# Computed binder design against a Ferrovibrio response regulator

The target is a response regulator from Ferrovibrio, shown here as the modelled chain.

Target sequence: MARILIVDDEPALRESLVVALHKAGHGVTSVGDGQAALEAAEKLPFEVVITDLIMPNVDGLEAIKRFRKTSEHVRIIAMSGGGRTRQFDVLDYARQFGADEAIAKPFRIAELLGLVRKVLGEPALGEPVHGDPGKD

Starting minibinder: SPELEREIAETEAQVTYLYDQYRILRRLVERSLAYVRAAENEGSEEAARMILFTPAEREKLSQDADAIYEAHLAKRRELARLRREAAQ

Backbone model:
Amino acid sequence: MARILIVDDEPALRESLVVALHKAGHGVTSVGDGQAALEAAEKLPFEVVITDLIMPNVDGLEAIKRFRKTSEHVRIIAMSGGGRTRQFDVLDYARQFGADEAIAKPFRIAELLGLVRKVLGEPALGEPVHGDPGKD
Amino acid sequence: SPELEREIAETEAQVTYLYDQYRILRRLVERSLAYVRAAENEGSEEAARMILFTPAEREKLSQDADAIYEAHLAKRRELARLRREAAQ
């Protein structure tokens, strides 16, 4: 259970992510641009921020830098509509500016859910249990 | 030919992608400089808080933006060549 902020200006993707993350048991707030994201974060402490890098008001890279400036504990997942070339990859800047993970569009929802589990430190779904190591 | 038409479409996409990447980096630099100028010229404490990049970081971003723009121009020349070939 985590409080998650979704930032994406595409309504269909945003709604799909909200549904999937709610089904996974998370509290979800969604906004359409980076300025709204910064305002939402002032009101509620989010544990995970999932943000698109290209947005009309505040660029996603700037938002990531600002979120990291205000919290070293928030987990940040960047999304990008990746191009056909890999010569210049804006996702590398997202990591440089403080994103914990990055994912290129198009992606499957399950891939994003896996990244959310990863940044929260949760075990992957369906991993075999090799016996408990004798919990300390 | 279908192969040439596919190559044109792929090159068009690369032209757009490189320009979008350039715009992202240029916007970051320009906005950061605007906050610097507002903080220095107007004494704005709010603008000073909005300064996210050091001068070295802005210089690196600007250099990368220039390199991306050069790659964009090269890809535009490639697109023009392909279109001339298709017109023959």

Both the structures and the effects on binding reported here were computed from models, and none has been tested by experiment.

## Charged positions on helices 1 and 3, and the start of helix 1

The first candidate carried R31→N on binder helix 1 and D64→Q on helix 3. In the starting design, R31 formed a salt bridge with target E62, while D64 hydrogen-bonded to target Y93 and lay against its ring. Predicted affinity was lower, and the start remained the incumbent. The variant's modelled placement was too uncertain for new contacts to be read. Both substitutions removed a charge, and losing R31's pairing with E62 may have contributed, but the two effects cannot be separated.

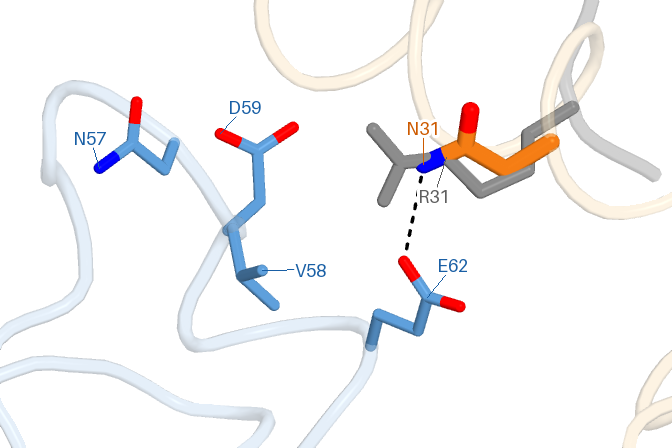
R31→N on the binder, with the old side chain in gray, the new one in orange and target residues N57, V58, D59 and E62 in blue. Only one of the repeated predictions is pictured each time, with dashes for its possible hydrogen bonds; only those that persist from model to model count as bonds in the text.

Next came A9→G, near the start of helix 1, where the alanine had no lasting contact with the target. Predicted affinity was essentially unchanged, and the substitution was not kept. G9 also made no steady contact, although binder R31 now lay against target E62. The small effect is consistent with a position away from the interface.

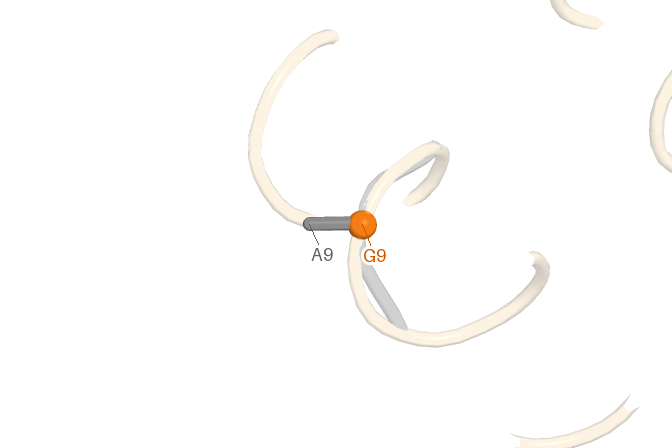
A9→G, with the old binder laid onto the new pose and no target residue close enough to be drawn.

Another candidate combined E10→R and Y22→K, both on helix 1. E10 had come only marginally within reach of target R84, and Y22 had no steady contact. Predicted affinity was higher, so both substitutions were carried forward in a new incumbent. Neither new side chain held the target steadily. Elsewhere, the Y17 side chain gained a hydrogen bond to the backbone of target V90, Q21 reached F88 and L28 reached F97. In exchange, Y17 lost T85, I24 lost V90, and the E57 salt bridge with K65 disappeared. These mixed shifts do not clearly explain the gain.

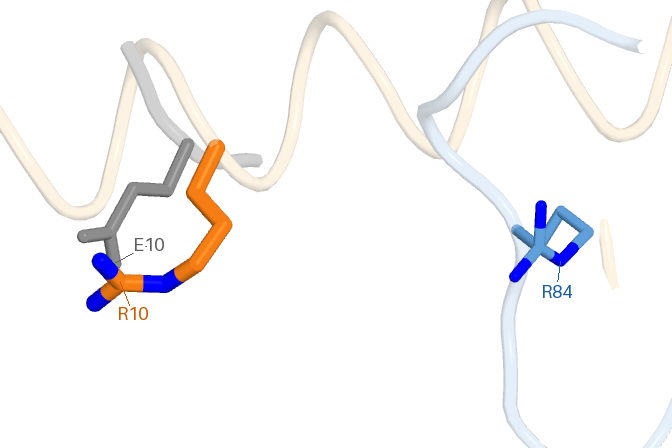
E10→R on the binder, near target R84.

## The L52 loop and the F88 contact

L52→E, in the loop after helix 2, was paired with D64→E on helix 3. L52 rested against target K65 and R66, and D64 hydrogen-bonded to Y93. Predicted affinity was much lower, and the incumbent stood. No dependable pose emerged. Glutamate could in principle attract K65 and R66, so the result hints that L52's nonpolar contact mattered more, though the longer acid at position 64 may share the blame.

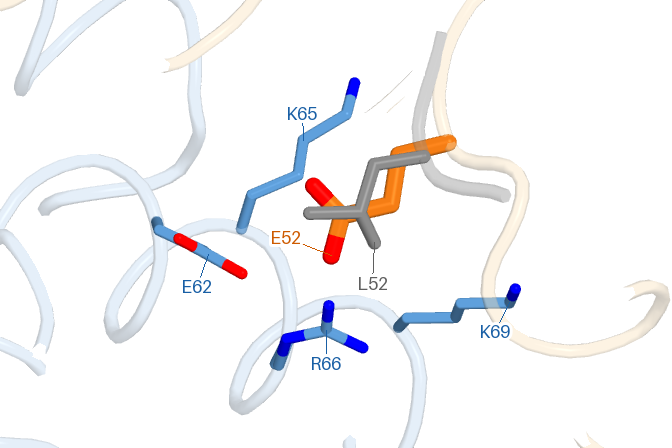
L52→E, laid onto the earlier design's pose, with target residues E62, K65, R66 and K69.

The following candidate placed glutamate at two positions: Q14→E on helix 1 and A67→E on helix 3. Q14 skimmed target G83 and T85, whereas A67 sat against F88. Predicted affinity was again much lower, and neither substitution was retained. With the binding pose unresolved, the likeliest inference is that a bulky, charged side chain suited the space beside F88 poorly, but Q14→E was not tested alone.

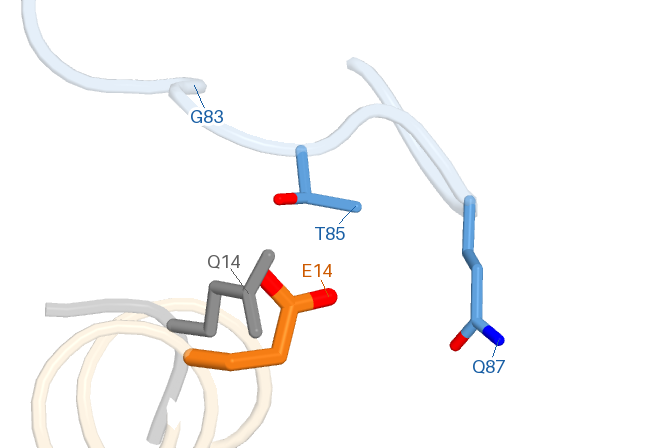
Q14→E on the binder, near target G83, T85 and Q87.

## Helix 2 and the far end of helix 1

E45→P replaced a helix 2 residue that had no steady target contact. Predicted affinity was essentially unchanged, and the incumbent was left as it was. P45 had no steady contact either. Proline often disturbs helices, yet here it was predicted to be tolerated, in keeping with a site away from the target.

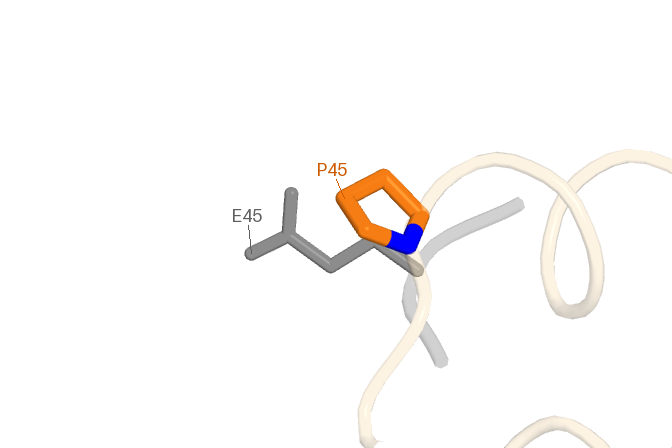
E45→P on the binder, with no target residue close enough to be drawn.

Y35→G was tested alone near the end of helix 1, where the tyrosine grazed target R66. Predicted affinity was lower, and Y35 was kept. The model did not settle on a trustworthy arrangement. Such a slight contact hardly accounts for the loss; glycine's greater flexibility within a helix may have added to it.

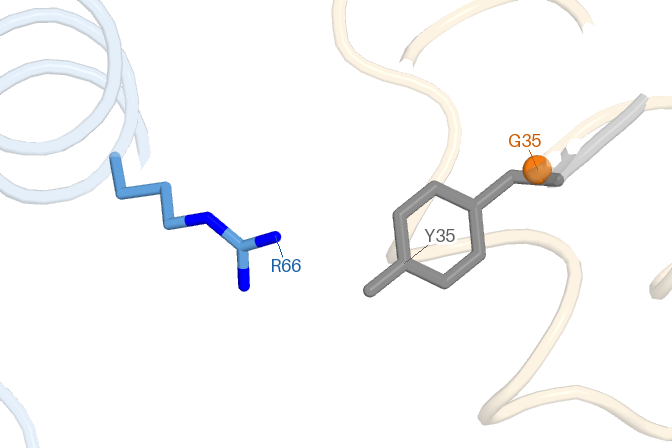
Y35→G on the binder, near target R66.

## The Y93 and F88 face

L25→F on helix 1 was combined with E57→D on helix 3. L25 lay against target Y93, and E57 had no steady contact in the incumbent. Predicted affinity was much lower, so both original residues stayed. The new contacts could not be assigned. Phenylalanine's larger ring may have fitted poorly beside Y93, but the pair leaves this unproven.

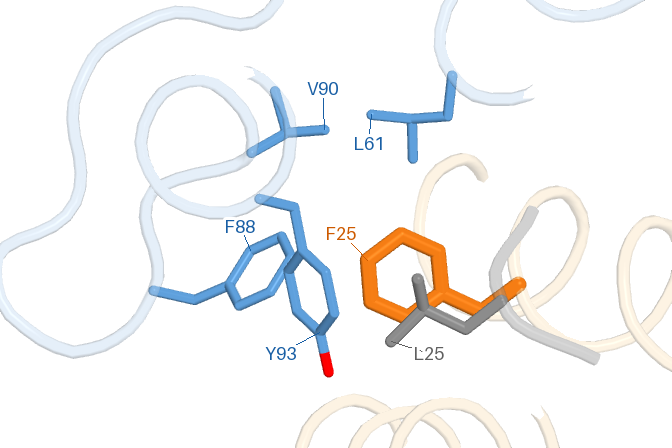
L25→F on the binder, near target L61, F88, V90 and Y93.

A triple candidate joined Y17→F on helix 1 with D64→N and A67→V on helix 3. Y17 touched target G83 and R84, and its side chain hydrogen-bonded to the backbone of V90; D64 hydrogen-bonded to Y93, and A67 met F88. Predicted affinity was much lower, and nothing was adopted. The variant lacked a reliable pose. Phenylalanine has no hydroxyl to replace tyrosine's hydrogen bond, a plausible contribution among three simultaneous changes.

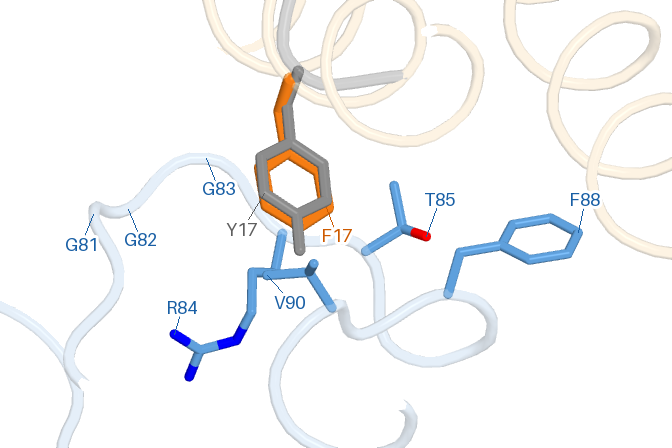
Y17→F, laid onto the earlier design's pose, with target residues G81, G82, G83, R84, T85, F88 and V90.

Y17→F returned alongside Q14→H on helix 1 and F53→V in the loop after helix 2. Besides the Y17 contacts just described, Q14 skimmed target G83 and T85, and F53 bridged K65 and F97. Predicted affinity was much lower, leaving the incumbent in place. Its contacts were too uncertain to interpret. Valine offers less surface than phenylalanine and no aromatic ring, so weaker contact with F97 may have added to the loss of tyrosine's hydroxyl.

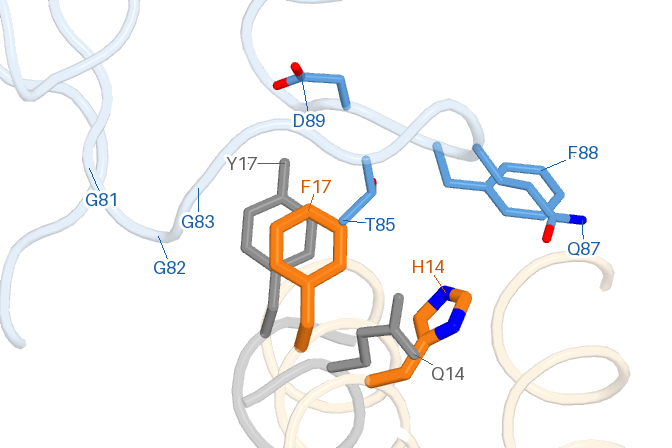
Y17→F and Q14→H on the binder, near target G81, G82, G83, T85, Q87, F88 and D89.

Y17→F was then paired with L61→M on helix 3, where binder L61 rested on target Y93. Predicted affinity was lower, and the pair was set aside. This time contacts could be read: F17 only brushed T85 and D89, while M61 touched Y93 and F97. E57 regained its salt bridge with K65, but Q21 lost F88, L28 lost F97, and the I51 backbone lost its hydrogen bond to K69. The missing tyrosine hydrogen bond is a reasonable partial explanation.

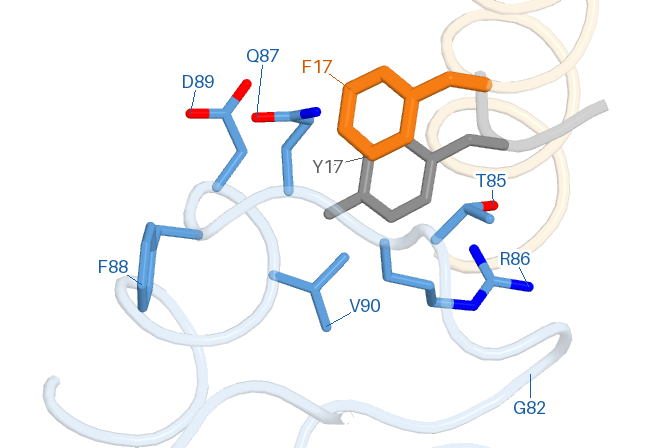
Y17→F on the binder, near target G82, T85, R86, Q87, F88, D89 and V90.

Another triple comprised L18→A and L28→F on helix 1 and M50→Q on helix 2. L18 covered target T85 and F88, L28 met L61, E62 and F97, and M50 lay on R66. Predicted affinity was much lower, and the incumbent held. No contact map could be trusted. Two of the changes reduced nonpolar character or size, which may have weakened the packing, although no single substitution can be blamed.

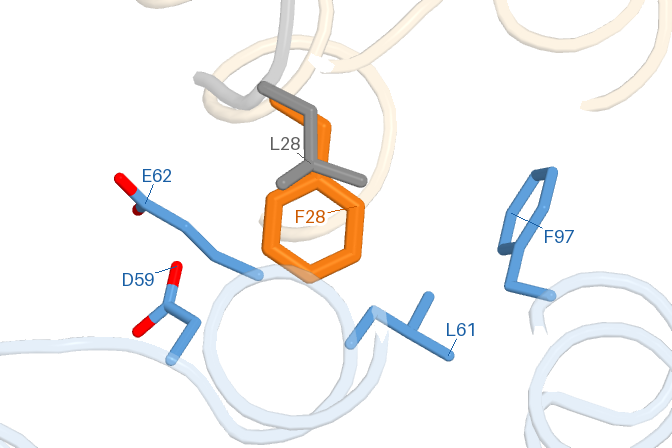
L28→F on the binder, near target D59, L61, E62 and F97.

## The middle of helix 1

D20→S, Q21→Y and L28→M were introduced together on helix 1. D20 had no steady contact, Q21 touched target F88 and V90, and L28 met L61, E62 and F97. Predicted affinity was much higher, and all three substitutions entered the new incumbent. S20 now grazed I54, Y21 spread across F88, D89, V90 and Y93, and M28 kept the contacts of L28. The larger aromatic side chain at position 21 probably helped, but its share was not isolated.

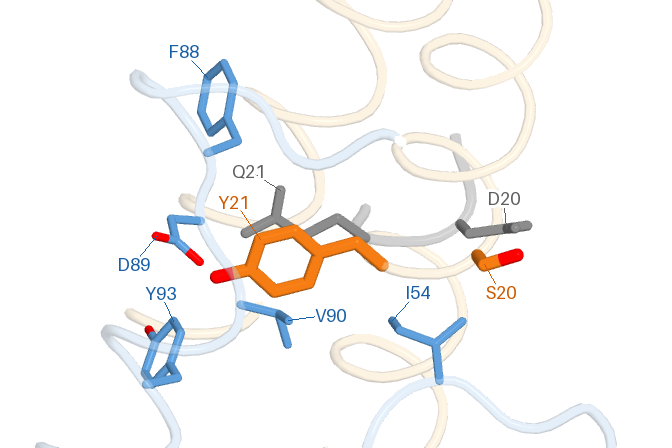
Q21→Y and D20→S on the binder, near target I54, F88, D89, V90 and Y93.

Position 21 was then changed alone, Y21→L, starting from the tyrosine that spanned those four target residues. Predicted affinity was higher, and L21 was carried forward. It kept F88 and V90 but gave up D89 and Y93. Contact number therefore does not explain the gain; a compact, fully nonpolar side chain may simply suit F88 and V90 better.

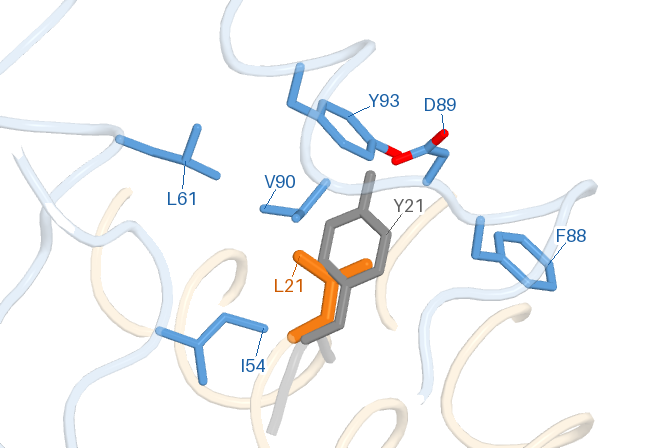
Y21→L on the binder, near target I54, L61, F88, D89, V90 and Y93.

## The K65–R66 edge and outlying positions

Y35→K on helix 1 was joined by E57→M on helix 3. Y35 grazed target R66, and E57 came marginally close to K65. Predicted affinity was lower, and both were rejected. Neither new residue made steady contact. L21 gained Y93 and L61 gained F97, but M50 lost R66. Adding positive charge near R66 while removing negative charge near K65 is a plausible cause.

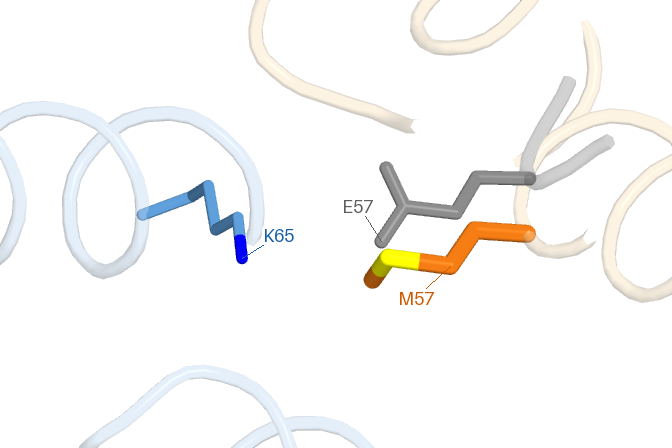
E57→M on the binder, near target K65.

The next candidate combined S20→D and E30→A on helix 1 with E45→P on helix 2. S20 grazed target I54; E30 and E45 had no steady contacts. Predicted affinity was essentially unchanged, so the incumbent was retained. D20 settled against I54, A30 and P45 remained without steady contacts, and L18 gained T85. Those modest gains evidently did not shift the prediction.

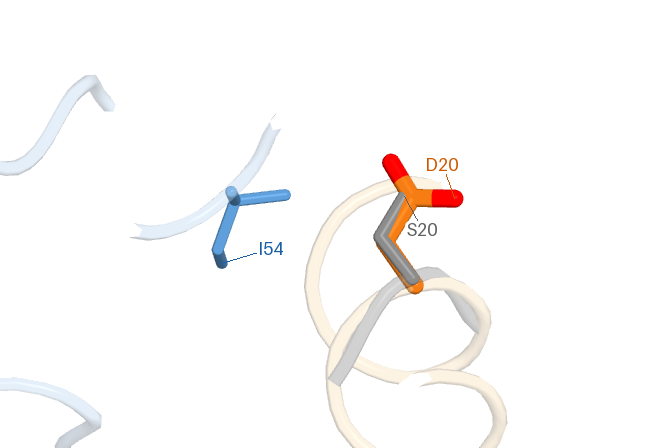
S20→D on the binder, near target I54.

The overall best design was therefore the incumbent carrying E10→R, D20→S, Q21→L, Y22→K and L28→M. Its predicted affinity was much higher than that of the start, and its interface was modelled with confidence.

Final design: SPELEREIARTEAQVTYLYSLKRILRRMVERSLAYVRAAENEGSEEAARMILFTPAEREKLSQDADAIYEAHLAKRRELARLRREAAQ

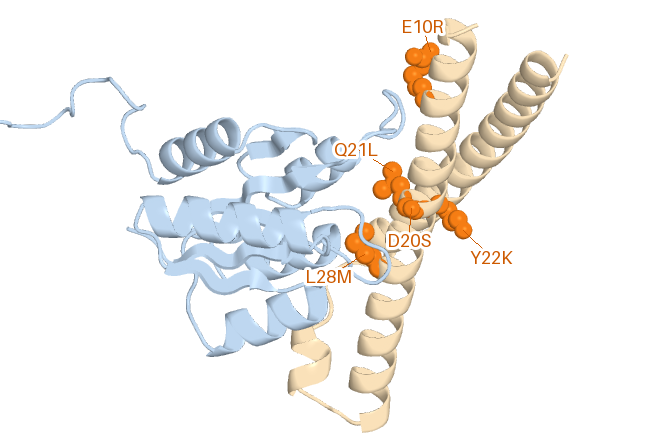
The whole final complex, with the target in pale blue, the binder in pale orange and the side chains that differ from the start as orange spheres.

## What this target wants from a binder

The predictions favor a nonpolar helix 1 face against target F88, V90 and Y93. At position 21, leucine was favored over tyrosine in a direct comparison. Leucine at 18 and 25 and methionine at 28 fit the same pattern, though their alternatives were tested only in combinations.

Y17 appears worth keeping for its side-chain hydrogen bonds to the target backbone: every candidate with phenylalanine there fared worse, always with other changes present. D64 likewise seems suited to Y93, since glutamine, glutamate and asparagine all appeared in weaker candidates, again never alone. Small A67 is the cautious choice beside F88.

Around K65, R66 and F97, the predictions favor keeping nonpolar L52 and aromatic F53. Y35 also merits keeping, as glycine alone was unfavorable. Positive R27 and R31 suit acidic D59 and E62, although R27 was never varied and R31 only alongside D64.

Positions 9 and 45 look permissive. The E10→R and Y22→K pair helped without steady contacts of its own, so its benefit remains unexplained. What to avoid, on present predictions, is charge at nonpolar contacts, and loss of the polar groups that pair with the target.